User: The target is a SmpA/OmlA domain-containing lipoprotein from Alphaproteobacteria: MTAIRHRRPMFAALALAASLALAGCLHEDSKAEIVKKAEQATTKAELRAALGEPKTLNKVGPLEEWVYEASDGVVRFPILGDRVGPVVTGEKTKN

The starting antibody Fv, with heavy (HC) and light (LC) chains each numbered sequentially, is: VH: EVQLVQSGAEVKKPGSSVKVSCKASGGSFRRDLISWVRQAPGQGLEWMGVIVPYYGMIDYAQKFQGRVTITADESTSTAYMELSSLRSEDTAVYYCARGYKDENGEEYNYWGQGTLVTVSS VL: NFMLTQPHSVSESPGKTVTISCTRSSGSIGDYDVQWYQQRPGSAPTTVIYRNDKRPSGVPDRFSGSIDSSSNSASLTISGLKTEDEADYYCQSYDESVSTVVFGGGTKLTVL

Structure prediction before any mutation:
Amino acid sequence: MTAIRHRRPMFAALALAASLALAGCLHEDSKAEIVKKAEQATTKAELRAALGEPKTLNKVGPLEEWVYEASDGVVRFPILGDRVGPVVTGEKTKN
Amino acid sequence: EVQLVQSGAEVKKPGSSVKVSCKASGGSFRRDLISWVRQAPGQGLEWMGVIVPYYGMIDYAQKFQGRVTITADESTSTAYMELSSLRSEDTAVYYCARGYKDENGEEYNYWGQGTLVTVSS
Amino acid sequence: NFMLTQPHSVSESPGKTVTISCTRSSGSIGDYDVQWYQQRPGSAPTTVIYRNDKRPSGVPDRFSGSIDSSSNSASLTISGLKTEDEADYYCQSYDESVSTVVFGGGTKLTVL
């Protein structure tokens, strides 16, 4: 007996989406994968849609720095106002 | 110790341009914000724009878009503001201000001494 | 776009306390940090309060800042007024919707 066919499509889609979110949390993207995912993002909303919330968010006046951890380092996105600037990749540091 | 030293006063004719320099000393220039703010005689403070030299990111106040150019030279720790097509209404003291983040992660601004630009015929 | 409104002038006697208001016209005063600058005649501005309520090193503890969300305003309070406190005072915030730094119109403090 398989219960899959007795589930409502909408409930199954929500459960599958939750499962994908958990699987996504277990996968740690490389720096290259993060850069690729964000290459079209030019605003905060687009960056958040592409990558989700940053691990670390630093602010200095209108400047924000969104930091994402990668399997092979860190990826930093500078944001001035609402505009995403040039990405910087690097190694994990004590900063 | 953080200091900002600006270039000297200038007298300009209408229609010309002016370029004001702002040299930062002390601390790191890299992650600082350098803002430009002007103050007409007897008036309040008016923001013109900002540069983040490390990232090469620049924003301008809409009022000055098309007339103002802000640049920086990291090798000399110097920011520049150039205002073109000068009018008598551009007579003001022009300030640079440096957003400095202390060891506790707190930001506050240091101001240059100001540069008087007088636009008269 | 929002404006920051300050009283044009305030005055008070030495040793007393003044409060200078900074009212945000739309949106929430709490959305972005408020800075306060002191400008003595003929001088550049200097920071006396940053991030709503913090003092730079060297600023006396008689200077304090606060936020009041019910009146949608920030305030600079100076207790134990001294004649050297006579200056213009500006509040400053940031409008993300138009990527613009916003200054209040300034308040002239007279100490008599």

Expert: All structures and binding effects here are predictions, not measurements, and may be mistaken.

User: What does HC I58E/D59I in CDR-H2 do?

Expert: Predicted affinity is about unchanged, so the starting design remains the reference. HC I58's backbone hydrogen bond and HC D59's salt bridge, both to target R83, disappear, while HC I59 still rests against target L80. These polar links seem dispensable here.

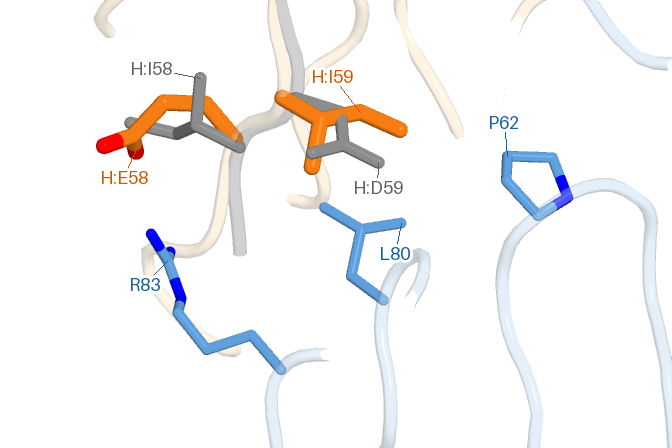
HC I58E/D59I near target P62, L80 and R83, with old side chains gray, new ones orange and target residues blue. Only one of the repeated predictions is pictured each time, with dashes for its possible hydrogen bonds; only those that persist from model to model count as bonds in the text.

User: What about HC L33P/V52A, in CDR-H1 and CDR-H2?

Expert: It ranks about level and is not kept. Both smaller residues still reach target L63, but HC 33 loses target P62 and HC 52 loses target L80. HC V50 picks up that proline, which may compensate.

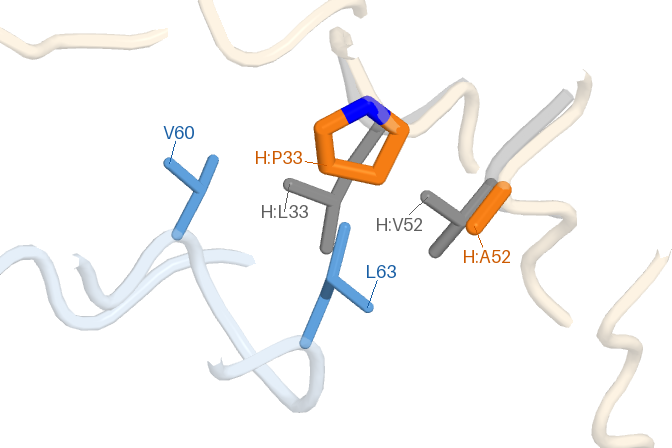
HC L33P/V52A beside target V60 and L63.

User: And HC E107I in CDR-H3?

Expert: Predicted affinity rises, making this the reference. The glutamate lay against target V60 and hydrogen-bonded to the target G61 backbone, whereas isoleucine only grazes target K59. Those local changes do not explain the gain. It may come from a shifted pose, which brings HC R31 against target E65 and R76, and HC Y55 into closer packing with E65.

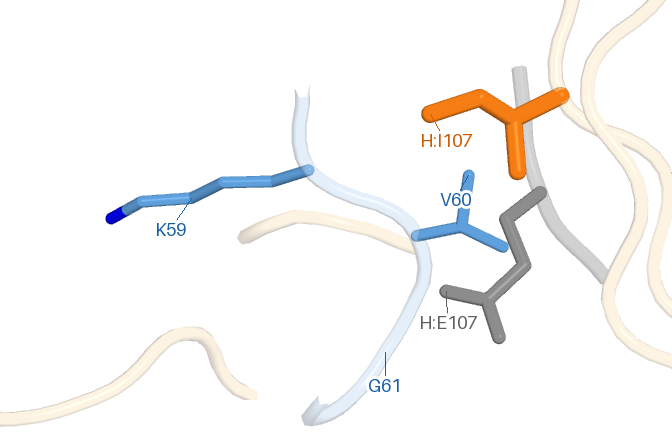
HC E107I with target K59, V60 and G61.

User: How does HC Y55I/D59Y in CDR-H2 fare?

Expert: It ranks far worse. HC Y55 hydrogen-bonded to target E65 and covered target P78 and V88; isoleucine has no hydroxyl and reaches only target P78 and P86. HC Y59 meets target L80 and G81 but gives up the salt bridge to target R83, and the pose moves. Since losing that bridge was tolerated earlier, removing HC Y55 is the likelier cause, though this round cannot separate them.

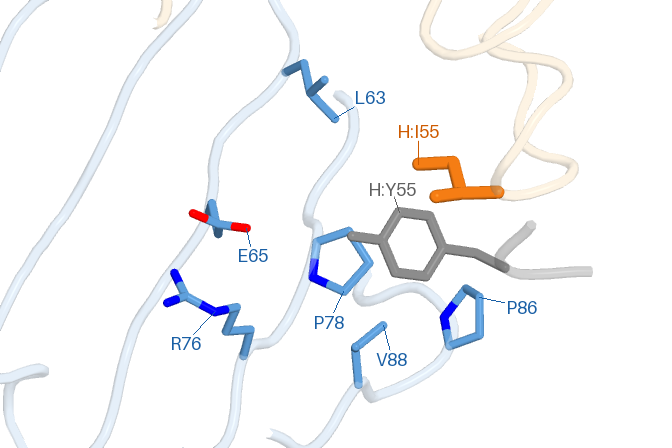
HC Y55I among target E65, P78, P86 and V88.

User: What happens with HC R31L/I58D?

Expert: The pair is expected to enhance affinity and becomes the reference. In CDR-H1, HC R31 paired with target E65 but sat near the like-charged target R76. Leucine instead nestles against target N58, L63 and E65. As the pose adjusts, HC R30 takes over the E65 salt bridge, along with the proximity to R76. HC D58 keeps the backbone bond to target R83 and adds a salt bridge to it, while HC D59 loses its own. Either substitution could contribute.

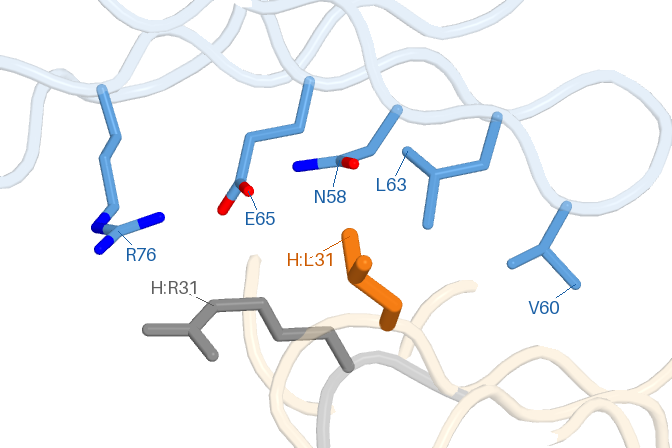
HC R31L with target N58, L63, E65 and R76.

User: And LC E96S in CDR-L3?

Expert: Predicted affinity falls. Serine is short and uncharged, so the salt bridge to target K44 goes. The pose also shifts and HC R30 parts from target E65, so the cost may not be purely local.

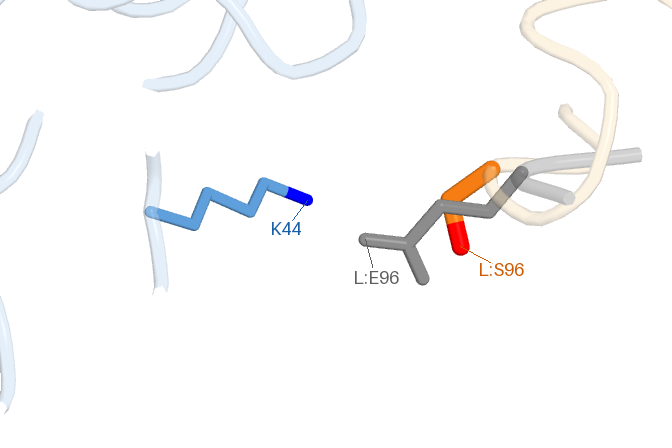
LC E96S beside target K44.

User: What does HC R30K/D32G do in CDR-H1?

Expert: It is predicted to weaken binding. Lysine keeps the charge but not arginine's contacts with target E65 and R76, and glycine loses a faint contact with target L63. HC L31 also comes away from target L63 and E65, suggesting a less well seated loop, perhaps through glycine's flexibility.

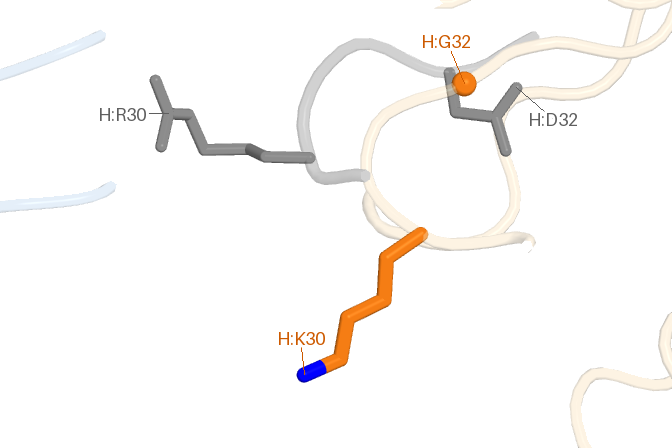
HC R30K/D32G, with no target residue near enough to draw.

User: How about HC L31D/D58I?

Expert: Predicted affinity falls sharply. HC D31 holds none of leucine's contacts, and HC R30 loses target E65. HC I58 keeps the backbone bond to target R83 without the salt bridge. Aspartate plausibly suits the nonpolar L63 and acidic E65 of the target poorly, though both substitutions may matter.

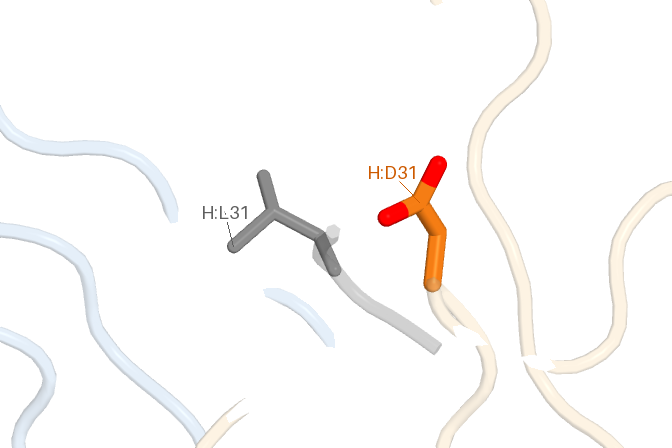
HC L31D, with the old binder overlaid on the new pose.

User: And HC L31N/K101I?

Expert: This round ranks far worse. In CDR-H3, HC I101 touches target V60 just as lysine did, but HC N31 finds no stable partner, and HC R30 loses packing against target E65 and R76. Together with the aspartate variant, this suggests that a small polar residue cannot stand in for leucine at HC 31.

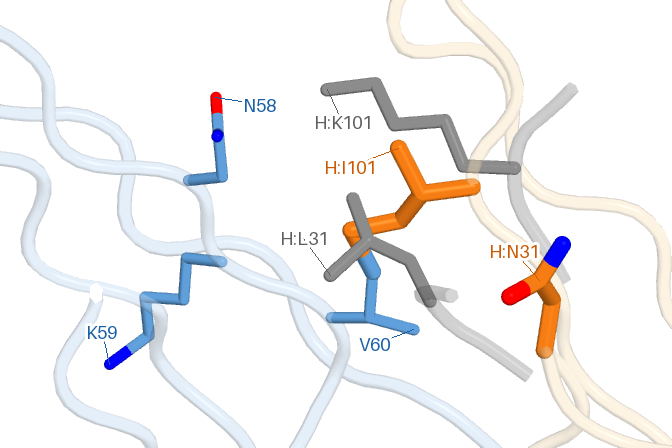
HC L31N/K101I with target N58, K59 and V60.

User: What comes of HC R30F/I107W?

Expert: It is expected to reduce affinity. Tryptophan reaches target V60, but phenylalanine cannot form the salt bridge to target E65 and makes no lasting contact. HC L31 loses E65 too. The CDR-H1 losses may outweigh anything tryptophan adds.

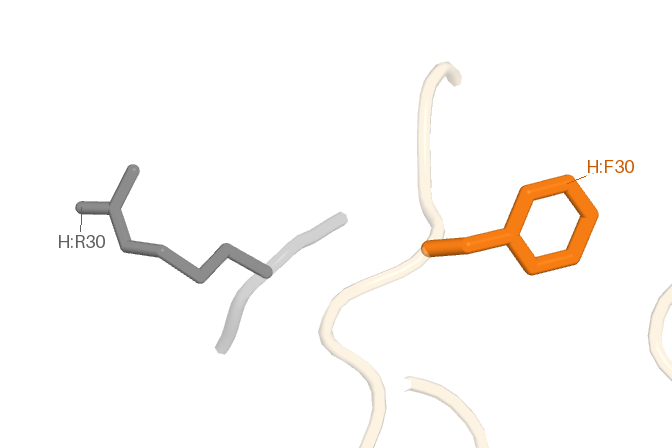
HC R30F, with no target residue close enough to show.

User: What about HC M57L in CDR-H2?

Expert: It ranks worse. Leucine retains target P78, L80, G85 and P86 but misses R83, and HC V52 loses target L80. Methionine's longer, flexible chain probably fits this surface better than a branched one.

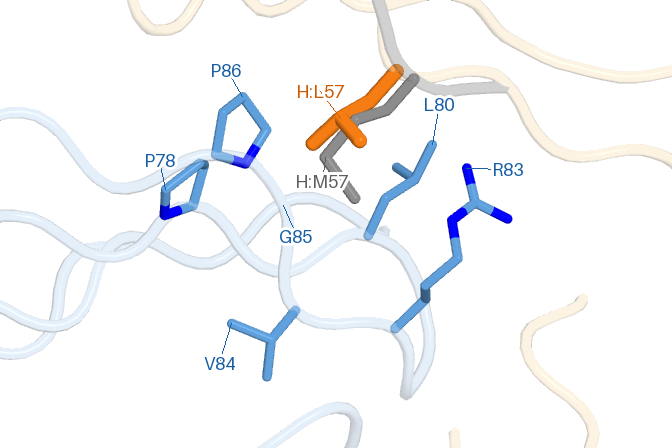
HC M57L against target P78, L80, R83, G85 and P86.

User: And HC G99R/K101L in CDR-H3?

Expert: The pair is predicted to strengthen binding and is carried forward as the reference. Arginine lies against target V60, which glycine hardly reached, and leucine preserves lysine's contact with it. In the shifted pose, HC L31 also meets V60, LC R51 hydrogen-bonds to the target K59 backbone, and LC Y94 touches target G81. Fuller burial of the valine is a plausible reason, but neither substitution is tested alone.

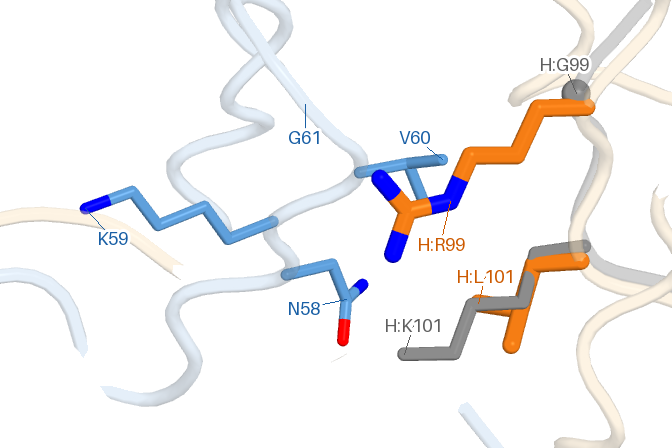
HC G99R/K101L around target N58, K59, V60 and G61.

User: What does HC E103T do in the same loop?

Expert: Predicted affinity holds steady, and the reference stays. Glutamate only brushed target N95 and threonine has no consistent contact, as befits a peripheral position.

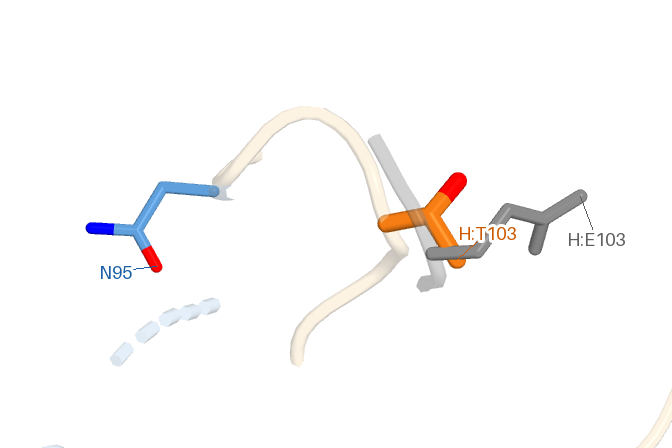
HC E103T near target N95.

User: And HC E103S with LC E96Q?

Expert: The ranking is much the same, so neither is kept. HC S103 makes no stable contact. LC Q96 trades the salt bridge to target K44 for a hydrogen bond and adds another to the target G81 backbone. Removing a negative charge near target E64 and D82 may also offset the lost bridge.

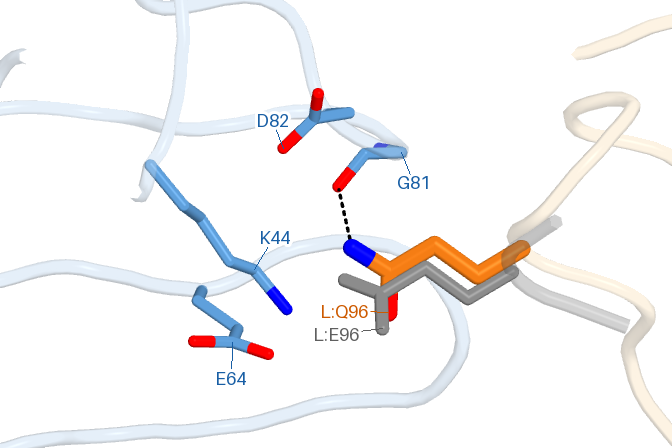
LC E96Q with target K44, E64, G81 and D82.

User: How does LC E96S fare on this reference?

Expert: Predicted affinity is essentially unchanged, and glutamate stays. Serine gives up target K44 but also avoids target E64 and D82. The same substitution ranked worse earlier, when HC R30 lost target E65 as well, so its cost appears to depend on the surrounding pose.

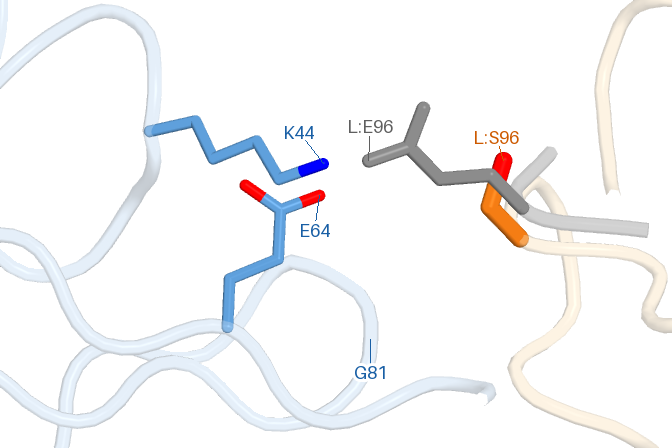
LC E96S near target K44, E64 and G81.

User: What about HC L33I/V52W?

Expert: It is expected to reduce affinity greatly. HC I33 keeps target L63 but loses V60 and P62. HC W52 leaves target L80 and spreads across L63, E64, E65 and P78. Meanwhile, HC L31 loses target L63, HC I107 loses target V60, and LC Y32 loses target K59. The bulky ring may push its neighbors out of place, although isoleucine's different branching could share the blame.

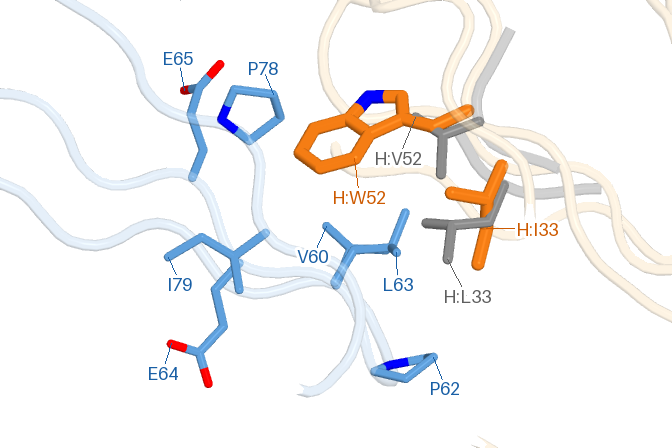
HC L33I/V52W among target V60, P62, L63, E65 and P78.

User: Which design ranks best overall?

Expert: HC R31L/I58D/G99R/K101L/E107I, which ranks far better than the start: VH: EVQLVQSGAEVKKPGSSVKVSCKASGGSFRLDLISWVRQAPGQGLEWMGVIVPYYGMDDYAQKFQGRVTITADESTSTAYMELSSLRSEDTAVYYCARRYLDENGEIYNYWGQGTLVTVSS VL: NFMLTQPHSVSESPGKTVTISCTRSSGSIGDYDVQWYQQRPGSAPTTVIYRNDKRPSGVPDRFSGSIDSSSNSASLTISGLKTEDEADYYCQSYDESVSTVVFGGGTKLTVL

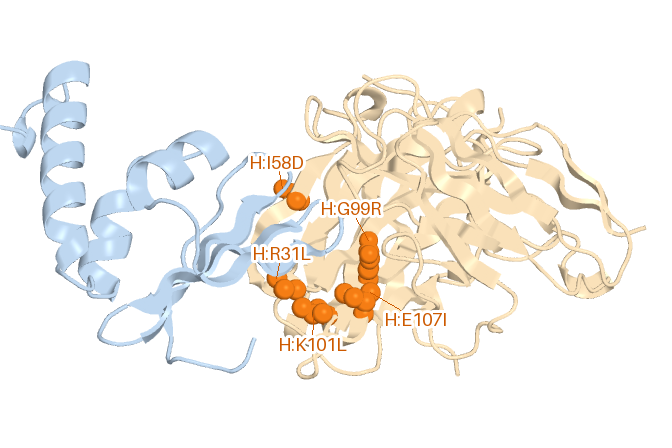
The final complex, with the target pale blue, the binder pale orange and side chains that differ from the start as orange spheres.

User: What does this target want from a binder?

Expert: The predictions favor nonpolar cover over two patches. Target V60, P62 and L63 are met by leucines at HC 31 and 33, with HC R99, L101 and I107 gathered around the valine and LC Y94 on the proline. The patch around target P78, L80 and P86 takes HC V50, V52, Y55 and a flexible methionine at HC 57.

Among polar contacts, the predictions favor giving target E65 both an arginine at HC 30 and a tyrosine at HC 55. Salt bridges to target R83 and K44 look more negotiable: the best design keeps HC D58's backbone bond without its bridge, and tolerates neutral residues at LC 96. HC 103 also accepts small polar side chains.

They argue against leucine at HC 57 and, on the evidence of paired substitutions, against small polar residues at HC 31, replacing HC R30 or Y55, and combining tryptophan at HC 52 with isoleucine at HC 33.